# A minibinder for Rhodoluna methylated-DNA--protein-cysteine methyltransferase

The binder covers a surface of the Rhodoluna methylated-DNA--protein-cysteine methyltransferase formed by a loop near the N-terminus, the end of a neighbouring helix, and the last helix with its tail. Nonpolar side chains fill much of this patch, with charged groups around them. The binder is a helical protein of 63 residues.

Target sequence: MDNFDASISFESPIGPISIYSRNNKVAAVNIGERCAHFGSSKALKDAQRQLLKYLAGKSTKFELDYELQGTEFQKAVWRQIAAIPFGKTMTYSEIAAAVGNPKAVRAVGGAVGANPIPIFIGCHRVLGATGKITGYSGGDGIPTKRALLAIEKIMAKD

Starting binder sequence: GMTKKERRNEELKQVFKKMLRYFVKNGIIENKEDVEAFGDRFPTEEAKQVLMKAWEEVEKEMQ

Predicted structure:
Amino acid sequence: MDNFDASISFESPIGPISIYSRNNKVAAVNIGERCAHFGSSKALKDAQRQLLKYLAGKSTKFELDYELQGTEFQKAVWRQIAAIPFGKTMTYSEIAAAVGNPKAVRAVGGAVGANPIPIFIGCHRVLGATGKITGYSGGDGIPTKRALLAIEKIMAKD
Amino acid sequence: GMTKKERRNEELKQVFKKMLRYFVKNGIIENKEDVEAFGDRFPTEEAKQVLMKAWEEVEKEMQ
């Protein structure tokens, strides 16, 4: 959260959203919280536009630069999640195997929850082994995740 | 009391109501047909029914 050079907040279909930049790249997203606006970043204005189109069901992809801070394990997990296409899912176990640590399922869950730019990196596309939703840290929590999955035509279980 | 499924659907309905209010305010949705088109992308008839119930309630709020 430190060393951001700009931020914006705005209303959205899922409540207020704040986006932060570092080095003119998207660096953090908070769903459900407002921030003071500071600095100036063309990247944040573009990110806002893309996010609002996605939430309205009018786009399925994001084209933006981001810069994330985290452990090498967290970054490996976030890269796997970022590669999940719109409308597709992976399980926590599949991600663990993909990052070369098939036994680290709990640690993957932690990394998924620590995703600094939810929606842009689609952590809502990560489900439990039987297609169950096990948590979501943004917005109204699990109900927000269900709404995102509905927009993407993804079936999920309780 | 409410079942687990009913509670889940009630919570989802509240998120959909927030979305629909935003869409109406911003001219994205004007009528029931627009809501139906948005819901056609949903994975289940149940989720679409929750969306349509949310619209009924938002529509009444605007009367």

All structures and binding effects here are computed, with each candidate judged by a model's score for its interface and none measured. Each candidate is made from the best design so far, called the reference, and compared with it. Replacements are always in the binder, and target residues are labelled as such.

1. Glu11Lys + Asp40Asn ranks higher than the starting design and becomes the reference. Position 11, in the first helix, lies against target Pro143 both before and after, while position 40, in the second helix, has no lasting contact either way. Both replacements make the binder less negative, but the contacts do not explain the gain.

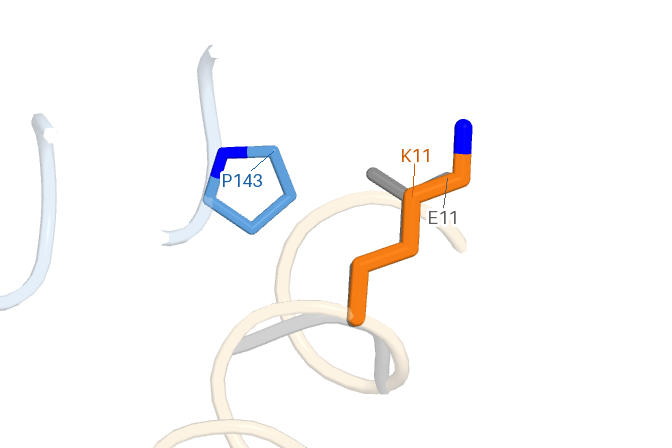
Glu11Lys beside target Pro143, with the old side chain in gray, the new one in orange and the target's residues in blue. In every panel, a dashed line is a polar contact in that particular model; the text goes by what most predictions agree on, which may be fewer bonds.

2. With Leu12Arg + Arg41Asn, the modelled interaction gets much weaker. Leu12, in the first helix, rests on target Arg146 and Ala147, and Arg41, in the second, hydrogen-bonds to the backbone of target Gly57 and Ile151. The candidate has no reliable placement on the target. An arginine at 12 may be repelled by target Arg146, and asparagine is probably too short to stand in for Arg41.

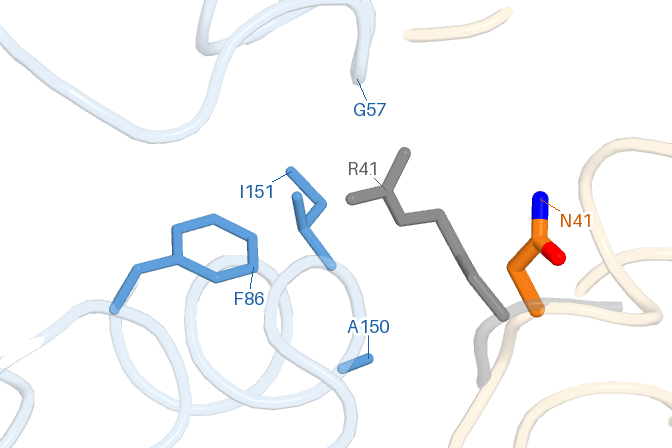
Arg41Asn, overlaid on the earlier design's pose, with target Gly57, Phe86, Ala150 and Ile151.

3. Val15Pro + Phe23Ala + Phe42His is far inferior by the score. The binder sits differently: position 15 moves from target Pro143 to Glu11, Ala23 loses the phenylalanine's hold on target Pro13 and Ala56, and position 42 leaves target Ala150 to graze Pro13. Proline tends to disrupt a helix, and the other replacements remove nonpolar surface, so any of them could contribute.

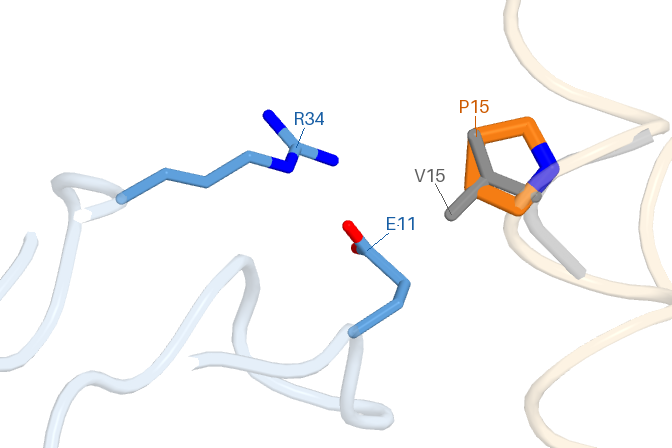
Val15Pro with target Glu11 and Arg34, the old binder overlaid on the new pose.

4. Arg8Ser + Ala47Asp strengthens the modelled interaction and is adopted as the reference. Arg8, in the first helix, forms a salt bridge with target Asp158 but also brings a positive charge close to target Arg146. Ser8 hydrogen-bonds to both. In the third helix, Asp47 makes a salt bridge with target Arg146 where alanine had no steady contact, and binder Asn9 gains a hydrogen bond to the same arginine. Together the replacements appear to give this target charge more suitable neighbours.

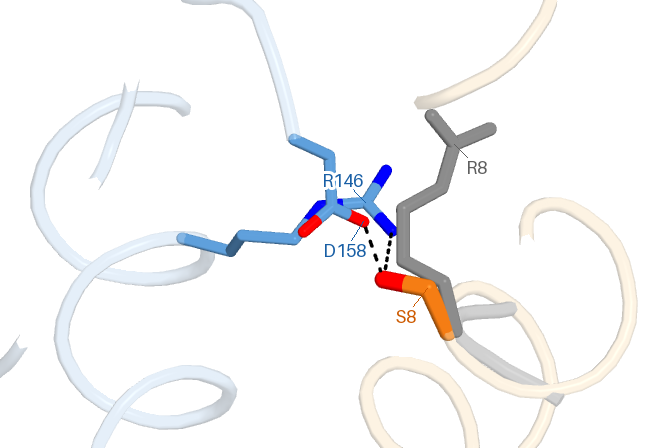
Arg8Ser with target Arg146 and Asp158.

5. Met19Leu + Tyr22Val + Phe42Met ranks far lower. In the reference, Met19 of the first helix lies on target Pro13 and Ile151 and shares a backbone hydrogen bond with Pro13. Tyr22 covers target Glu11, Ser12 and Pro13, and Phe42 meets target Ala150. The model cannot place the candidate with confidence. All the new side chains are nonpolar, which suggests that shape matters too; valine, for example, lacks the broad face of a ring.

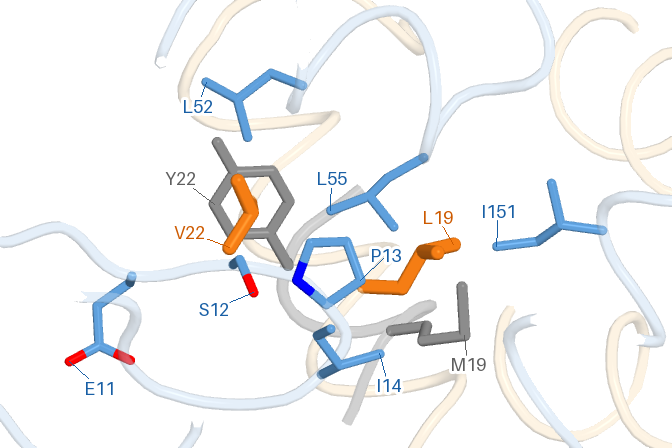
Met19Leu + Tyr22Val with target Glu11, Ser12, Pro13, Ile14 and Ile151.

6. For Met19Phe + Tyr22Trp + Pro43Leu, the modelled interaction is much weaker. The first two replacements put bulkier groups against the target's Pro13 loop. The third removes a binder loop proline that touches target Ala150, Lys153, Ile154 and Met155. No dependable pose emerges, so crowding around target Pro13 is only one possible cause.

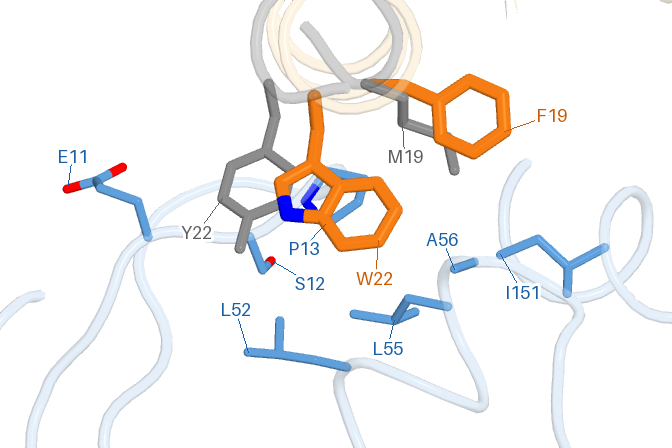
Tyr22Trp + Met19Phe with target Glu11, Ser12, Pro13, Leu55 and Ile151.

7. Phe16Glu + Tyr22His falls far below the reference. Phe16, in the first helix, lies on target Ala147, whose methyl group offers nothing to offset a glutamate's charge. Histidine keeps a ring at 22, though a smaller one for covering target Glu11 to Pro13. Either change might account for the binder's now uncertain position.

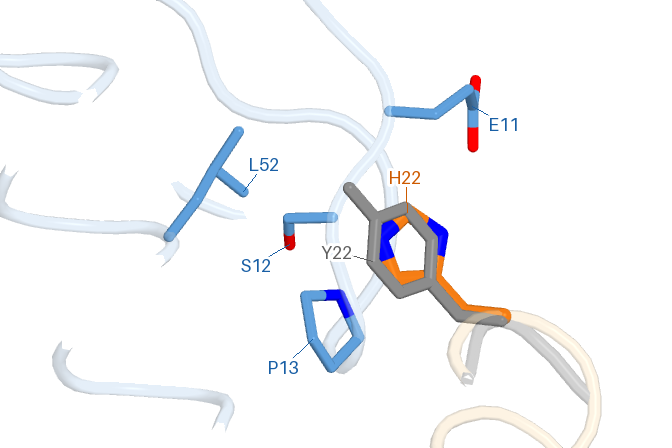
Tyr22His, overlaid on the earlier design's pose, with target Glu11, Ser12, Pro13 and Leu52.

8. Asn9Ile + Phe38His is greatly inferior by the score. Isoleucine's side chain cannot make the hydrogen bond that Asn9 forms with target Arg146. Phe38, in the second helix, only brushes target Leu55, Ala56 and Ile151, but it may also support the binder's own core, a role less suited to polar histidine. No convincing binding arrangement is predicted.

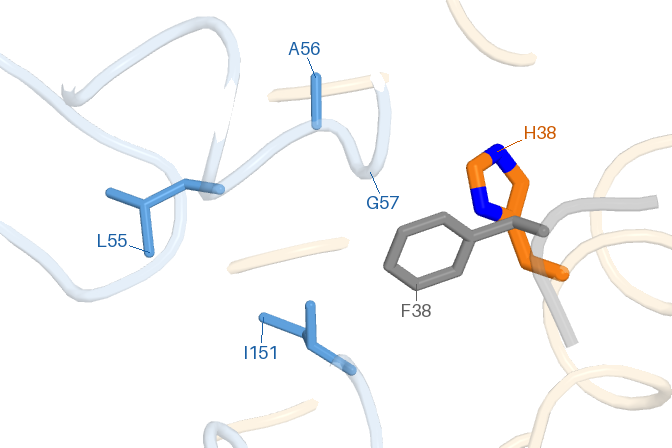
Phe38His with target Leu55, Ala56, Gly57 and Ile151.

9. Under Ser8Glu + Asn9Gln, the modelled interaction weakens sharply. The hydrogen bonds from Ser8 to target Arg146 and Asp158 disappear, and Glu8 places a negative charge near that aspartate. Gln9 keeps an amide on a longer side chain but loses the bond to target Arg146. This polar site seems sensitive to charge, reach or both.

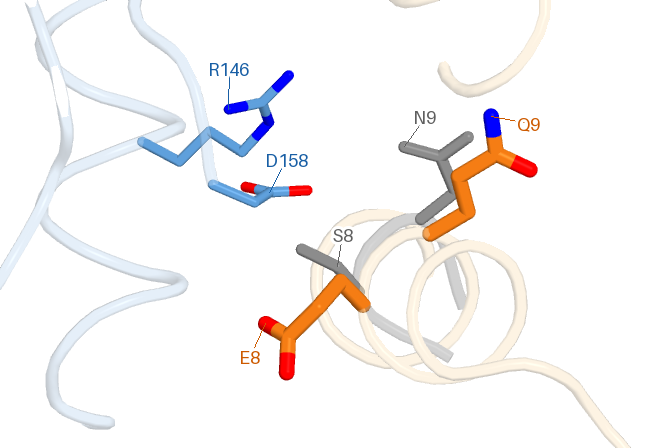
Ser8Glu + Asn9Gln with target Arg146 and Asp158.

10. Phe42Leu + Pro43Met + Thr44Leu is superior by the score and takes over as the reference. At the end of the second helix, position 42 trades target Ala150 for Gly57 and Ile151 and gains a backbone hydrogen bond with target Lys153. Met43 keeps only target Ala150 among the proline's partners, while Leu44 settles on target Lys153 and Met155, where threonine just skimmed the methionine. Binder Val15 and Phe16 add contacts with target Ala147 and Ala150, respectively, although binder Lys5 now approaches the like charge of target Arg146. The segment seems to fit better as a whole, and no single replacement can take the credit.

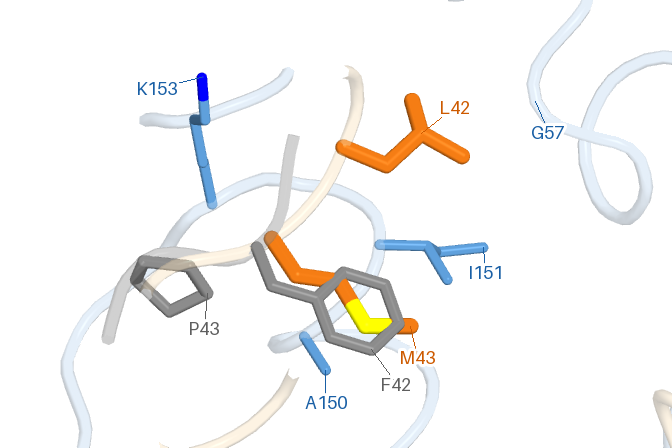
Pro43Met + Phe42Leu with target Gly57, Ala150, Ile151 and Lys153, the old binder overlaid on the new pose.

11. Ser8Glu + Leu44Thr ranks much lower. Glu8 retains a backbone hydrogen bond with target Arg146, but loses serine's other hydrogen bonds and presses against the like-charged target Asp158. Thr44 still reaches target Met155 but no longer Lys153. Both candidates with Glu8 fare badly, which fits repulsion from the aspartate, though neither tests it alone.

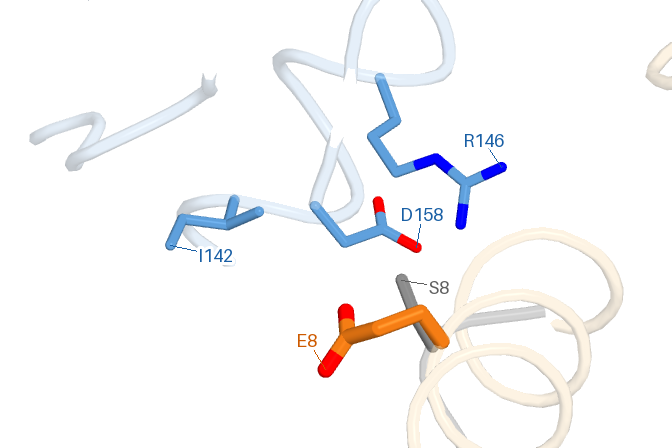
Ser8Glu with target Ile142, Arg146 and Asp158.

12. Lys4Ala + Leu42Asp leaves the modelled interaction far weaker. Ala4 gives up only a marginal contact with target Asp158. Asp42 loses the leucine's packing on target Gly57 and Ile151 and the backbone bond with target Lys153, and merely grazes target Ala150 and Lys153. A charge in this nonpolar spot is the likelier cause.

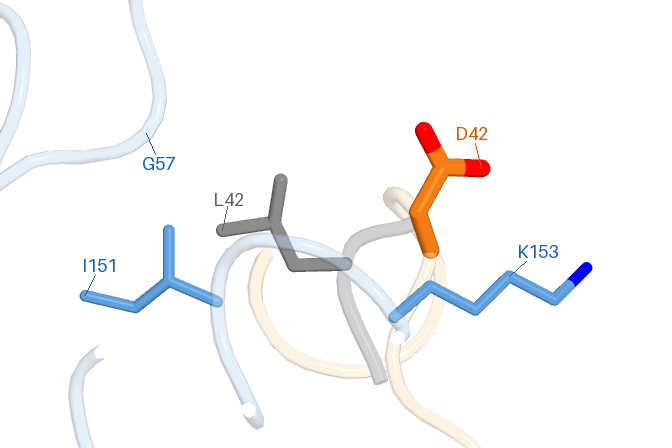
Leu42Asp with target Gly57, Ile151 and Lys153.

13. Lys4Tyr + Arg41Asn ranks lower. Tyr4 lies against target Asp158 and hydrogen-bonds to it, a closer contact than lysine makes. Asn41, however, loses the hydrogen bond to the backbone of target Gly57 and has only slight contact with target Lys153. As in candidate 2, arginine's reach may be missed, and an added contact elsewhere does not guarantee a better design.

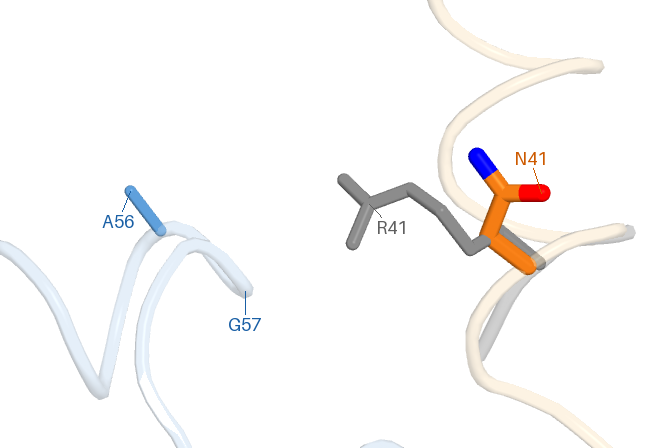
Arg41Asn with target Ala56 and Gly57.

14. Lys18Ile + Leu44Met ranks about level with the reference, which is kept. Lys18, in the first helix, lies on target Ile14 and forms a salt bridge with target Asp140, whereas Ile18 only skims target Pro13, Ile14 and Gly15. Met44 preserves the packing on target Lys153 and Met155, and binder Lys4 gains a hydrogen bond to the backbone of target Asp158. Either the salt bridge adds little or the other changes offset its loss.

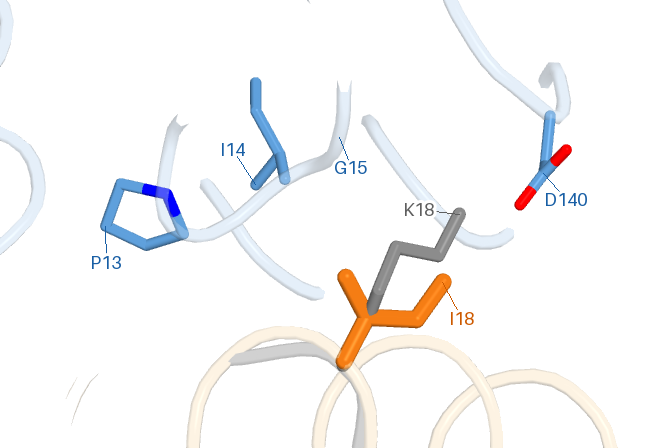
Lys18Ile with target Pro13, Ile14, Gly15 and Asp140.

15. By the score, Leu12Lys + Leu44His is far inferior. As in candidate 2, a positive side chain replaces the leucine that rests on target Arg146 and Ala147, and again the model finds no trustworthy pose. Repulsion from the arginine fits both cases, although histidine may also be a poor substitute for leucine against target Lys153 and Met155.

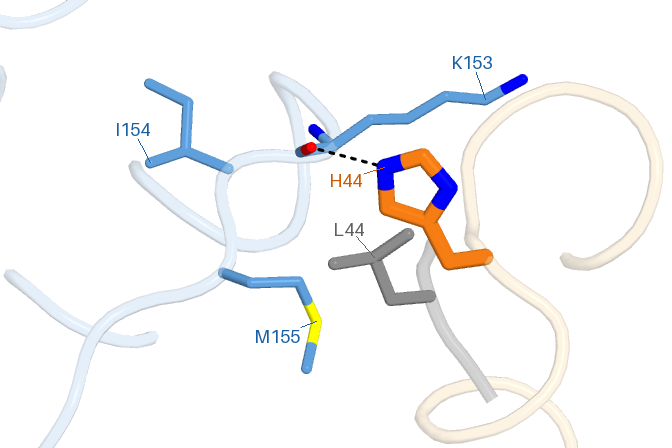
Leu44His with target Lys153, Ile154 and Met155.

16. The modelled interaction gets much weaker with Val15Ala + Tyr22Phe + Leu44Ile. These replacements look mild: position 15 shrinks over target Pro143 and Ala147, position 22 loses its hydroxyl beside target Glu11 to Pro13, and position 44 branches closer to the backbone beside target Lys153 and Met155. Yet the binder has no well-defined placement. Small losses of fit may add up, but the contacts single out no cause.

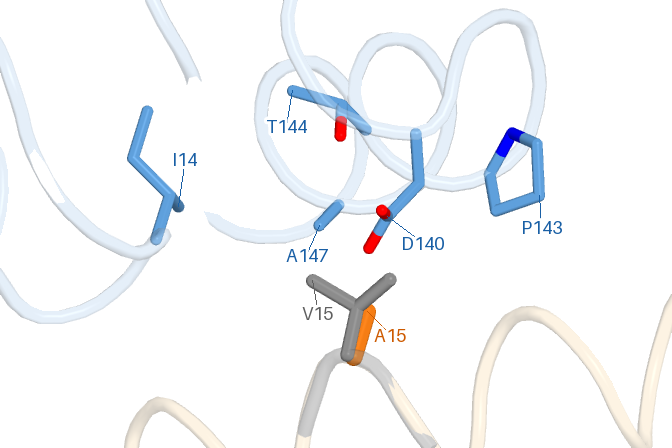
Val15Ala, overlaid on the earlier design's pose, with target Ile14, Pro143, Thr144 and Ala147.

17. Lys11Ile + Tyr22Asn ranks far below the reference. Isoleucine removes the charge from a side chain lying on target Pro143, and asparagine removes the ring covering target Glu11, Ser12 and Pro13. The predicted pose is unreliable. Every candidate that replaces Tyr22 shares this result, which suggests the tyrosine matters, although it is never changed alone.

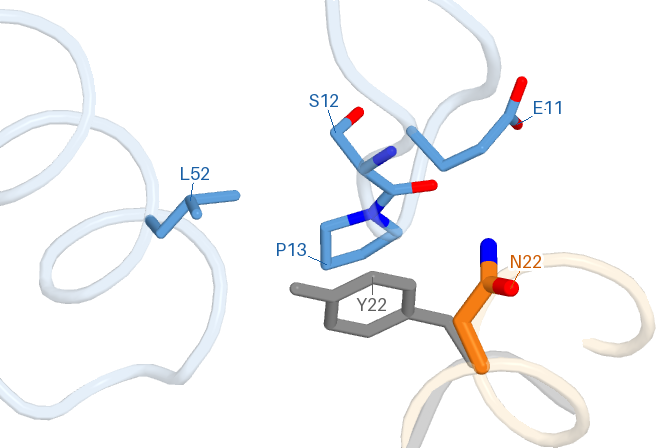
Tyr22Asn, overlaid on the earlier design's pose, with target Glu11, Ser12, Pro13 and Leu52.

The best design overall is candidate 10, which carries Arg8Ser + Glu11Lys + Asp40Asn + Phe42Leu + Pro43Met + Thr44Leu + Ala47Asp. It ranks far higher than the starting design, and its interface is predicted with confidence.

Final binder sequence: GMTKKERSNEKLKQVFKKMLRYFVKNGIIENKEDVEAFGNRLMLEEDKQVLMKAWEEVEKEMQ

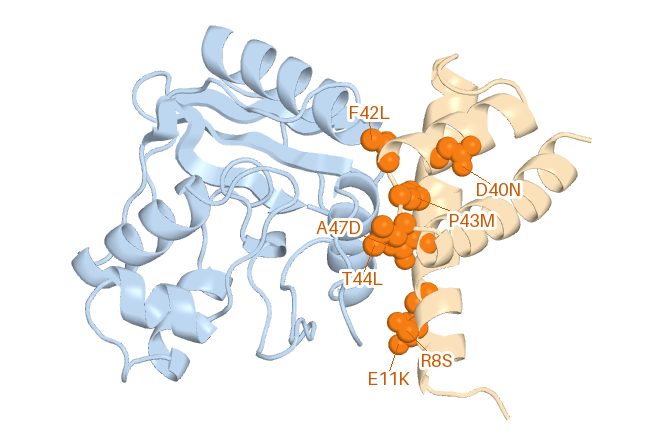
The whole final complex, with the target in pale blue, the binder in pale orange and the side chains that differ from the start as orange spheres.

What this target wants must be inferred from grouped replacements, but the predictions favor a well-fitted, largely nonpolar face on the binder's first helix. Leu12, Val15 and Phe16 cover target Pro143, Arg146, Ala147 and Ala150, while Met19, Tyr22 and Phe23 gather around target Pro13. Further along the binder, they favor Phe38 and Leu42 against target Ile151, the long Arg41 reaching the backbone of target Gly57, Met43 on target Ala150, and leucine or methionine at 44 against target Lys153 and Met155.

Around target Arg146 and Asp158, the predictions favor small, neutral hydrogen-bonding side chains at binder positions 8 and 9, with an aspartate at 47 to pair with the arginine. The salt bridge from binder Lys18 appears more negotiable. They disfavor glutamate at binder position 8, a positive charge at 12, an acid at 16 or 42, proline or alanine at 15, asparagine at 41, and every tested substitute for Tyr22.